The target is an Imm33-like domain-containing protein.

Target sequence: MNINEIQANICLKFGSDLCEIDPNGKIGIALASLNLSPIYGVRVKPENGTEGWYIWAGERSDEHDFFQPVHAAHIIDLLPEAAPYLALEPGYKFIIDRDGYEDVWRDEEGGVLSNNKDLN

Starting nanobody, numbered sequentially rather than by an antibody scheme: QVQLQESGGGLVAAGGSLRLSCAASGNTSSIIAMGWYRQAPGKERELVASIFRAGRTNYADSVKGRFTISRDNAKNTVYLAMASLKPEDTAVYYCAAAPELRSYGFVLRESEYDYWGQGTQVTVSS

Folding the sequences together gives this model.
Amino acid sequence: MNINEIQANICLKFGSDLCEIDPNGKIGIALASLNLSPIYGVRVKPENGTEGWYIWAGERSDEHDFFQPVHAAHIIDLLPEAAPYLALEPGYKFIIDRDGYEDVWRDEEGGVLSNNKDLN
Amino acid sequence: QVQLQESGGGLVAAGGSLRLSCAASGNTSSIIAMGWYRQAPGKERELVASIFRAGRTNYADSVKGRFTISRDNAKNTVYLAMASLKPEDTAVYYCAAAPELRSYGFVLRESEYDYWGQGTQVTVSS
């Protein structure tokens, strides 16, 4: 099953429109901690060449350089566990791990981050 | 905002059982974890059990095998089933909820719970 089919299935499962990611677009990823658990993702409105994803594992830091820009095409190699979720429309969030935990939701504000200042 | 209402506390003999409930209302869709804390007179508040929305649970060592946390997502309600109660379990039990404001590991610090109930007294007589 190719990644496009996997992503479409996840979007169907969680009631999302399919919002395919541009492989050359940028996402924010916390490269230093990808071996930790759980894995979190939040998608905000894409702007300025970004796809709107911010992805980390374990505890999030407020440090300015916590997230690094990465071309989305590299996610399948860097963090294959997150790749299935990347076509979820802006406003979606997930918490997953490597042992089958899966919690995927969308806020009532539809892509607006609440008081989470780390995602701007 | 989220409001939490505990119920089910009371007086019970040692060896008995109780079931606590915590109903959440308000903006509950962003709550990713809920838990039970307890505080005995003169002691620090301590984690009893926690549950993440999709089912991952944690327990304090002192209650493992005797207490069970569970969640009814349709009712936004978390339960603490307490069995084999001991006088040492006497405390005020607080329900707490962690919203989506910060991402957390599966073991949350007390400071990561933003919403708290008023507490319900559990008294276990010897």

All structures and outcomes here come from computed predictions, not from measurements.

Round 1. With the starting nanobody as the parent sequence, what does R53Y + E100F + S103W do?

Prediction: The modelled interaction gets much weaker, and no reliable pose emerges. In the parent, R53 in CDR2 forms a salt bridge with target D103, E100 in CDR3 forms one with target K93, and S103 grazes target Y40. The aromatic replacements cannot keep either bridge, a plausible cause, though the three changes cannot be separated.

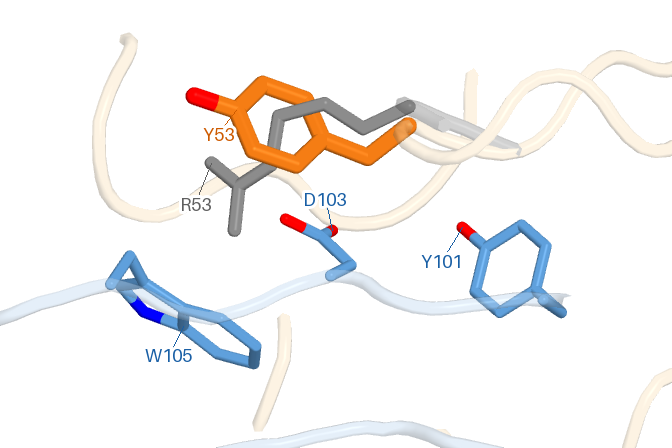
R53Y overlaid on the parent's pose near target Y101, D103 and W105, with the old side chain gray, the new one orange and target residues blue. The close-ups each come from a single predicted structure, whose polar contacts are dashed; the text follows the consensus of the predictions, so the two can differ.

Round 2. How does R53S + S103G + F106N compare with the parent sequence?

Prediction: It is a far poorer predicted binder, with no dependable placement on the target. Serine cannot reproduce R53's salt bridge, and polar asparagine replaces the F106 ring that rests against target P38, D97 and Y101. Either loss could matter, and the effect of S103G alone is unknown.

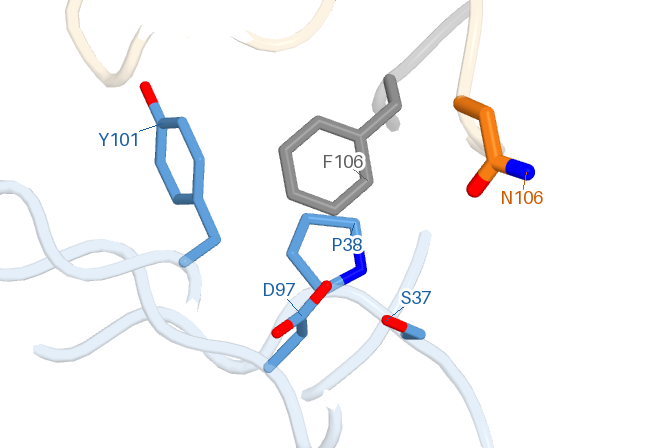
F106N overlaid on the parent's pose, beside target S37, P38, D97 and Y101.

Round 3. What happens when G105Q adds a side chain in CDR3?

Prediction: Predicted affinity is lower. Glycine brushes target P38 and Y40, while glutamine only skims P38 and E59. Elsewhere, binder E100 gains a hydrogen bond to target W105 and binder R102 loses its salt bridge with target D62, suggesting that the loop shifts.

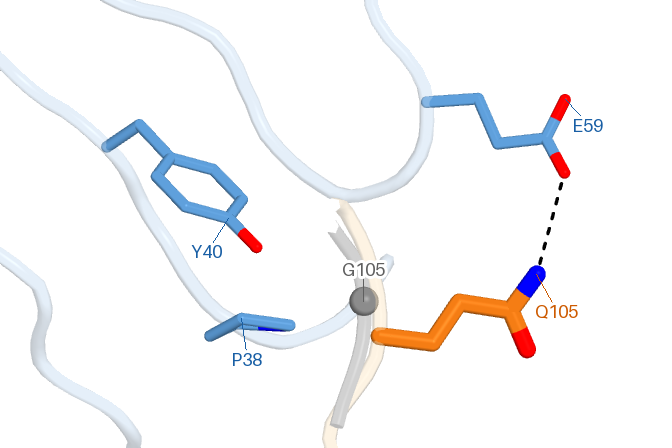
G105Q with target P38, Y40 and E59.

Round 4. What follows from E100Q, which swaps an acid for its amide?

Prediction: This change is predicted to weaken binding greatly, leaving no trustworthy pose. E100 lies against target K93 and pairs with its charge, despite the nearby acidic target D107. Glutamine has nearly the same shape, so the negative charge is probably what matters.

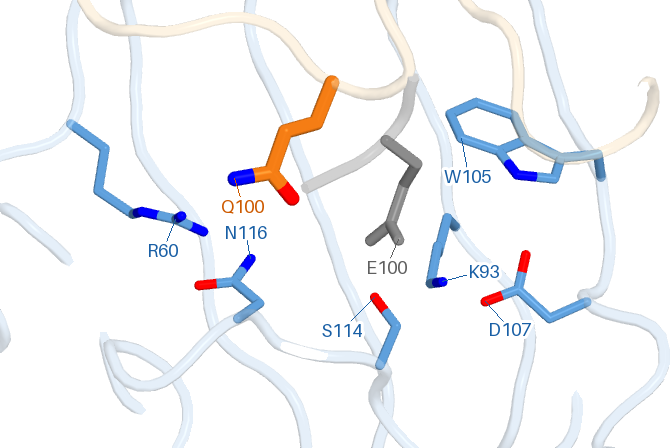
E100Q overlaid on the parent's pose, near target R60, K93, W105 and D107.

Round 5. How does S30Y + G55T + Y104N, one change in each CDR, fare?

Prediction: The variant is predicted to bind more weakly. Where S30 hardly reaches target D107, Y30 meets target K93, D107, G111 and V112 and hydrogen bonds to the G111 backbone. Binder position 104 trades a glancing contact with target P38 for packing on G58 and E59, while T55 stays marginal. However, binder I32 loses target W105, and binder A54 loses its packing and backbone hydrogen bond with target Y101. Gains here and elsewhere apparently fail to repay those losses.

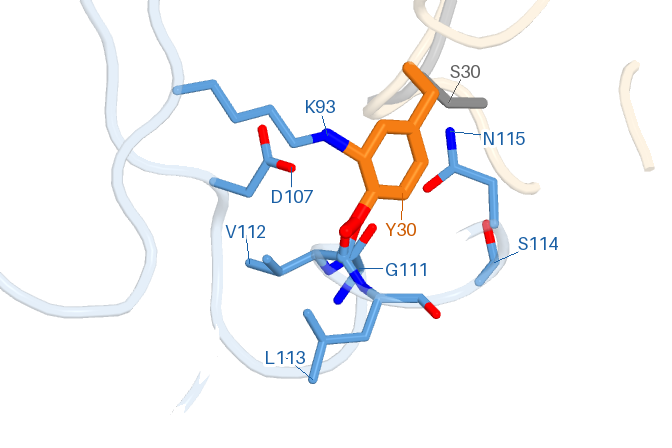
S30Y near target K93, D107, G111 and V112, with the parent overlaid on the new pose.

Round 6. What is the effect of R102F in CDR3?

Prediction: The modelled interaction gets weaker. Arginine's salt bridge with target D62 gives way to phenylalanine packing against target V42, W56 and K93. That largely nonpolar patch could suit a ring, but reaching it from this position seems not to offset losing the arginine.

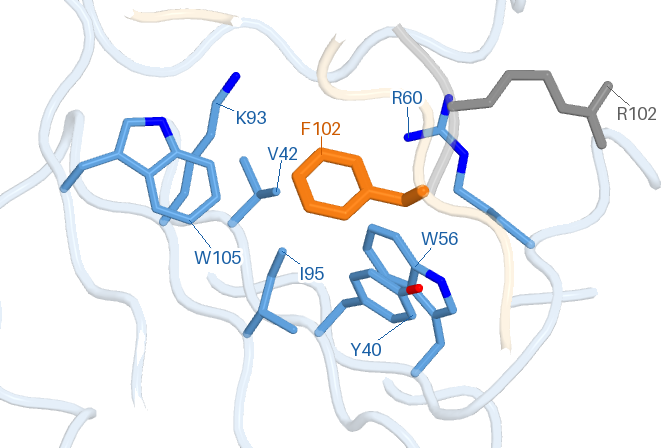
R102F with target Y40, V42, W56 and K93.

Round 7. What does F106I, exchanging one hydrophobic residue for another, do?

Prediction: Predicted affinity is far lower, and the nanobody cannot be placed reliably. The flat F106 ring lies against target P38, D97 and Y101. Proline and tyrosine both pack well with aromatic rings, a fit that branched isoleucine probably cannot copy.

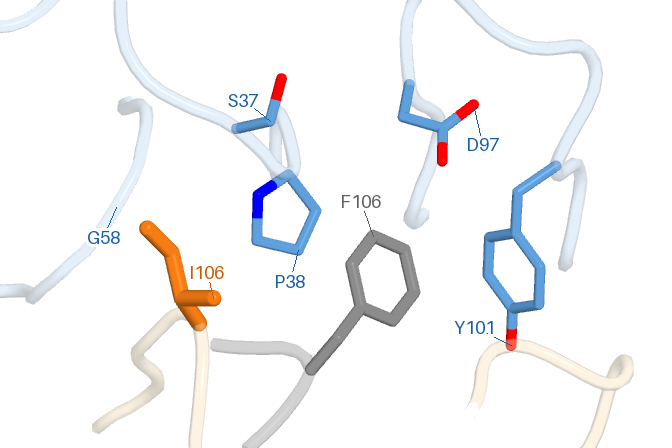
F106I with target P38, D97 and Y101.

Round 8. How does the nanobody respond to L101P?

Prediction: Predicted binding is essentially unchanged, and the parent sequence stays. Leucine only grazes target R60, whereas proline rests on target Y40. Binder R102 also loses its salt bridge with target D62, so gain and loss may cancel.

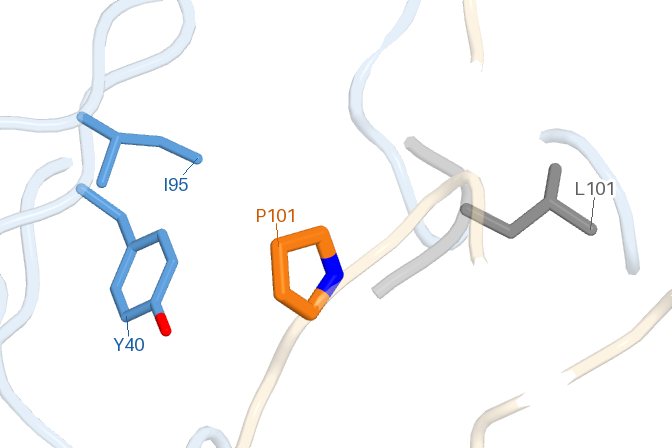
L101P near target Y40 and I95, with the parent overlaid on the new pose.

Round 9. What comes of E100D + L101M + Y104R, all in CDR3?

Prediction: The variant is predicted to bind more tightly and becomes the parent sequence. D100 keeps the negative charge but pairs with target R60 instead of K93. Unlike leucine, M101 settles against target Y40, V42, W56, K93 and W105, with a backbone hydrogen bond to W56. R104 packs against target L36 and G58, where tyrosine merely brushed P38. Flexible methionine seems well suited to this aromatic pocket, although no single change can take the credit.

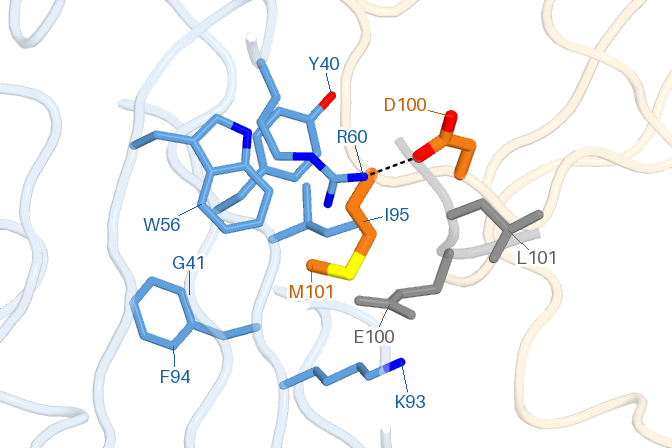
L101M + E100D near target Y40, W56, R60 and K93, with the earlier binder overlaid on the new pose.

Round 10. What does P99A do to this parent sequence?

Prediction: It is predicted to strengthen binding and is carried forward. Neither residue makes a lasting target contact, so the contacts do not explain the gain. Removing proline's backbone constraint may help CDR3 settle.

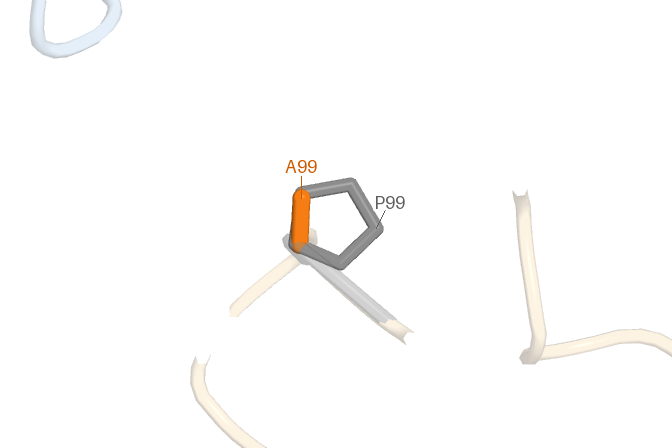
P99A, with no target residue near enough to draw.

Round 11. What happens when F106Y adds a hydroxyl to the ring?

Prediction: The result is a poorer predicted binder. Tyrosine keeps the packing on target P38 and Y101 and hydrogen bonds to D97, but binder M101 loses contact with target I95. The new bond may not cover the cost of burying a polar group and disturbing nearby packing.

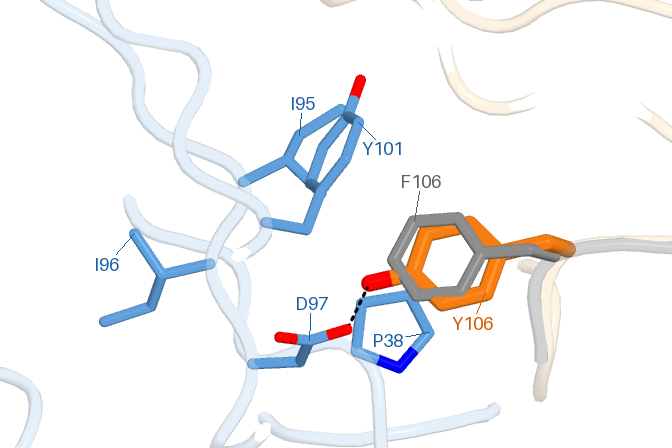
F106Y with target P38, I95, D97 and Y101.

Round 12. How does S103K fare?

Prediction: The modelled interaction becomes far weaker, with no credible pose. In the parent, S103 makes a backbone hydrogen bond to target Y40. Lysine might disturb it by bringing a positive charge near target R60, but that remains conjecture.

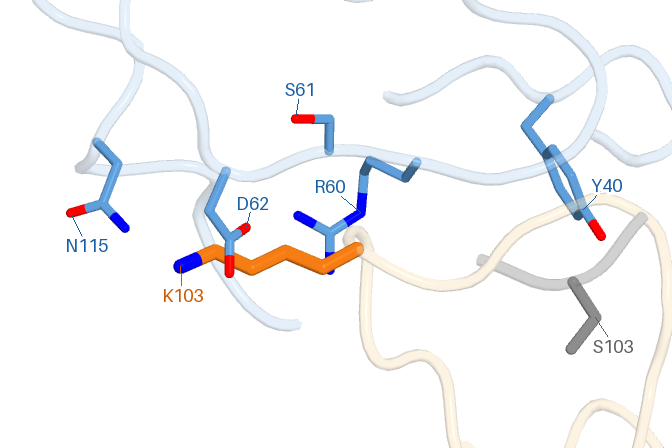
S103K overlaid on the parent's pose, near target Y40, R60, S61 and D62.

Round 13. What is the outcome of I32L + R56I + S103V?

Prediction: Expected affinity falls sharply, and the binding geometry is unresolved. In the parent, I32 packs against target I95 and W105, R56 pairs with target D97 and leans on Y101, and S103 bonds to target Y40. Losing the R56 charge is one likely contributor, though the altered shapes at the other positions could also matter.

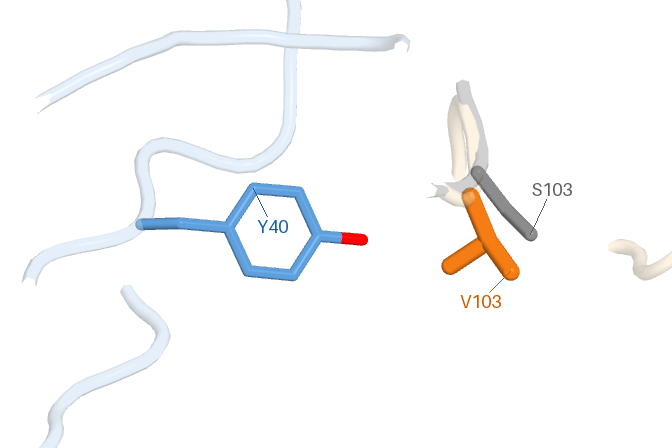
S103V with target Y40.

Round 14. What does the larger side chain of M101W do?

Prediction: The nanobody is predicted to bind much more weakly. Tryptophan retains most of methionine's partners and reaches target V112, but loses target I95 and the backbone hydrogen bond to W56. Hydrogen bonds from binder S29 to target D107 and from binder R102 to target R60 also disappear. The rigid ring probably keeps the binder from seating fully.

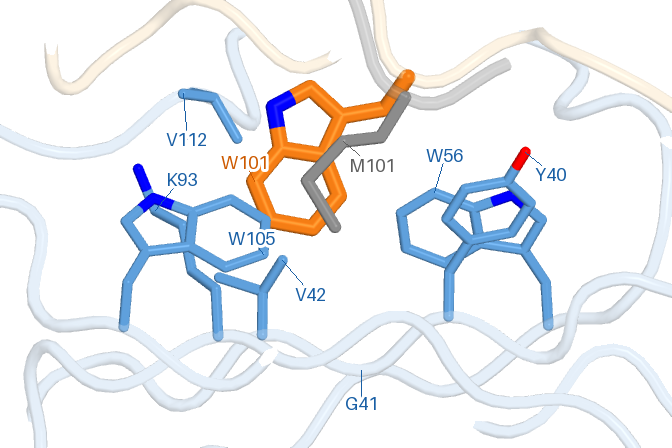
M101W with target Y40, V42, W56, K93, W105 and V112.

Round 15. How does S29K + F52W + S103G compare with the parent sequence?

Prediction: It is a better predicted binder, and all three changes are kept. K29 exchanges serine's hydrogen bonds to target W105 and D107 for a salt bridge with target E108. W52 extends phenylalanine's packing on target Y101 to P38 and I95. G103 preserves the backbone bond to target Y40, which needs no side chain. Together these apparently outweigh the lost salt bridge between binder R102 and target D62.

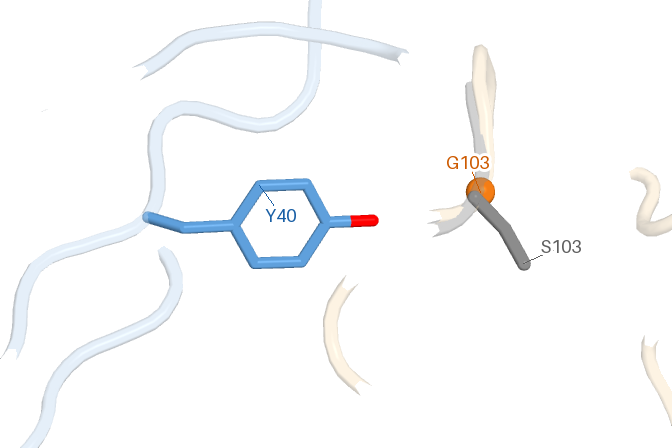
S103G with target Y40.

Round 16. What results from I32Y + R56S + R104P?

Prediction: The combination is predicted to weaken binding severely, and no pose can be trusted. Tyrosine may crowd the spot where I32 meets target I95 and W105, while serine cannot supply R56's salt bridge to target D97. Proline replaces an arginine resting on target L36 and restricts the backbone. Any of these could be responsible.

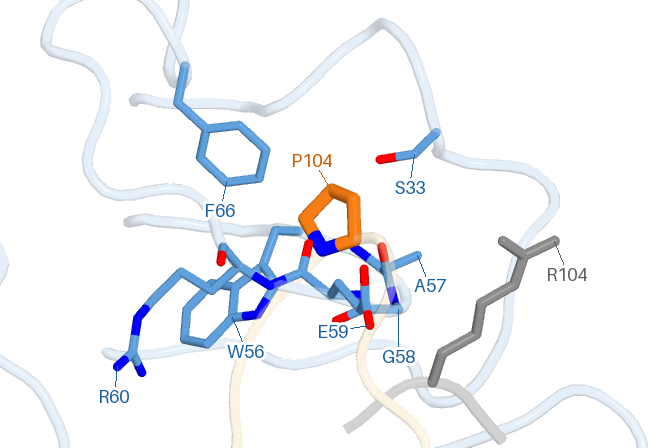
R104P overlaid on the parent's pose, near target W56, A57, G58 and E59.

Round 17. What do the chemically similar replacements K29R + R53K + M101L do?

Prediction: Modelled binding is much weaker. Binder R29 and K53 maintain the salt bridges to target E108 and D103, but K53 lacks arginine's packing on target W105 and backbone bond to Y101. L101 gives up target V42 and K93 and the backbone bonds to W56 and R60, and binder W52 loses target P38. Matching charge and hydrophobicity seems insufficient without matching shape.

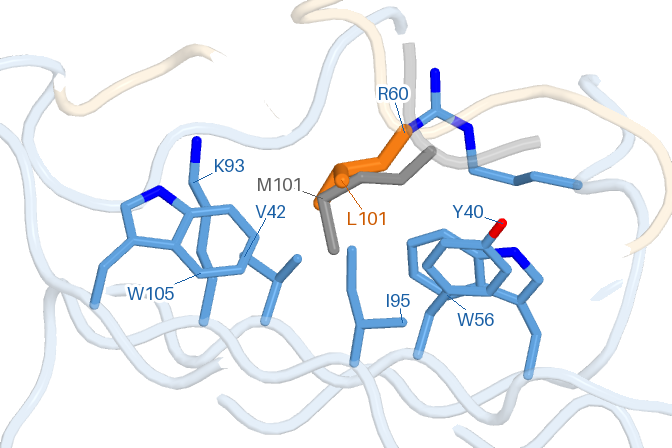
M101L with target Y40, V42, W56, R60, K93, I95 and W105.

Round 18. What is the effect of G103Y?

Prediction: Predicted affinity is about the same, so the parent sequence is retained. Tyrosine keeps the backbone hydrogen bond to target Y40, although binder K29 loses its salt bridge with target E108. A large residue is tolerated here, so bulk alone is unlikely to explain the S103K result.

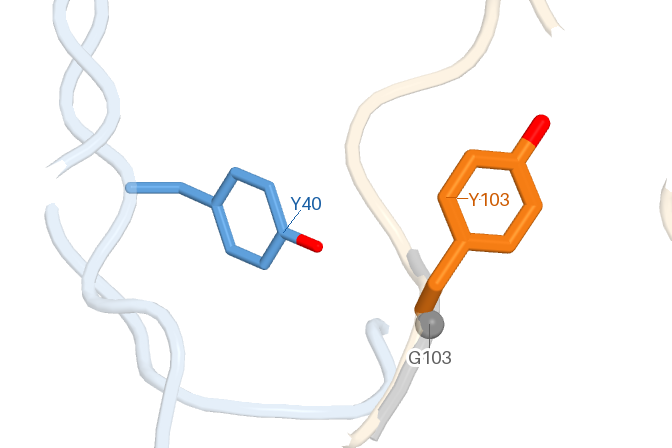
G103Y with target Y40.

The best design overall carries S29K + F52W + P99A + E100D + L101M + S103G + Y104R and is predicted to bind far more tightly than the starting nanobody, with a confidently modelled interface.

Final sequence: QVQLQESGGGLVAAGGSLRLSCAASGNTKSIIAMGWYRQAPGKERELVASIWRAGRTNYADSVKGRFTISRDNAKNTVYLAMASLKPEDTAVYYCAAAADMRGRGFVLRESEYDYWGQGTQVTVSS

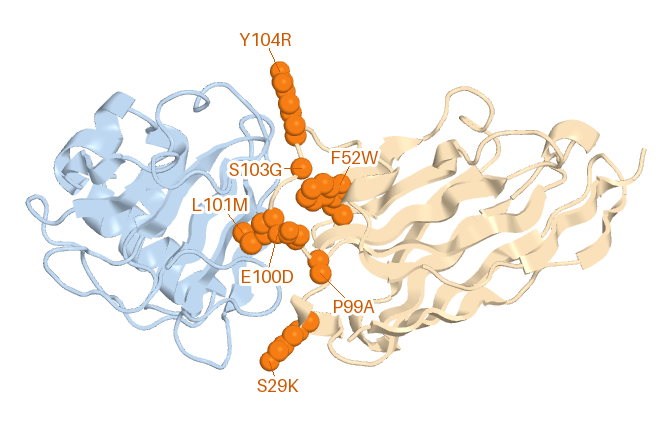
The whole final complex, with the target pale blue, the binder pale orange and side chains that differ from the start as orange spheres.

Against this target, the predictions favor closely fitted hydrophobic packing surrounded by complementary charges. Binder position 101 suits flexible methionine, which fills the pocket of target Y40, V42, W56, K93, I95 and W105. Position 106 prefers phenylalanine against target P38 and Y101, while a broad aromatic W52 and an aliphatic I32 extend the packing over target I95.

Around that core, the favored design has an acid at binder position 100 facing target R60, and binder arginines 53, 56 and 109 facing target D103, D97 and E59, respectively. Binder position 103 bonds through its backbone and accepts glycine or tyrosine, and alanine is preferred to proline at 99. Support for I32, W52, R53 and R56 rests on their contacts and on combined changes, so it is less direct.

The predictions argue against neutralizing binder position 100, placing tryptophan at 101, phenylalanine at 102, lysine at 103 or glutamine at 105, and swapping F106 for isoleucine or tyrosine. They also discourage adding contacts at the expense of established packing and backbone hydrogen bonds in the core.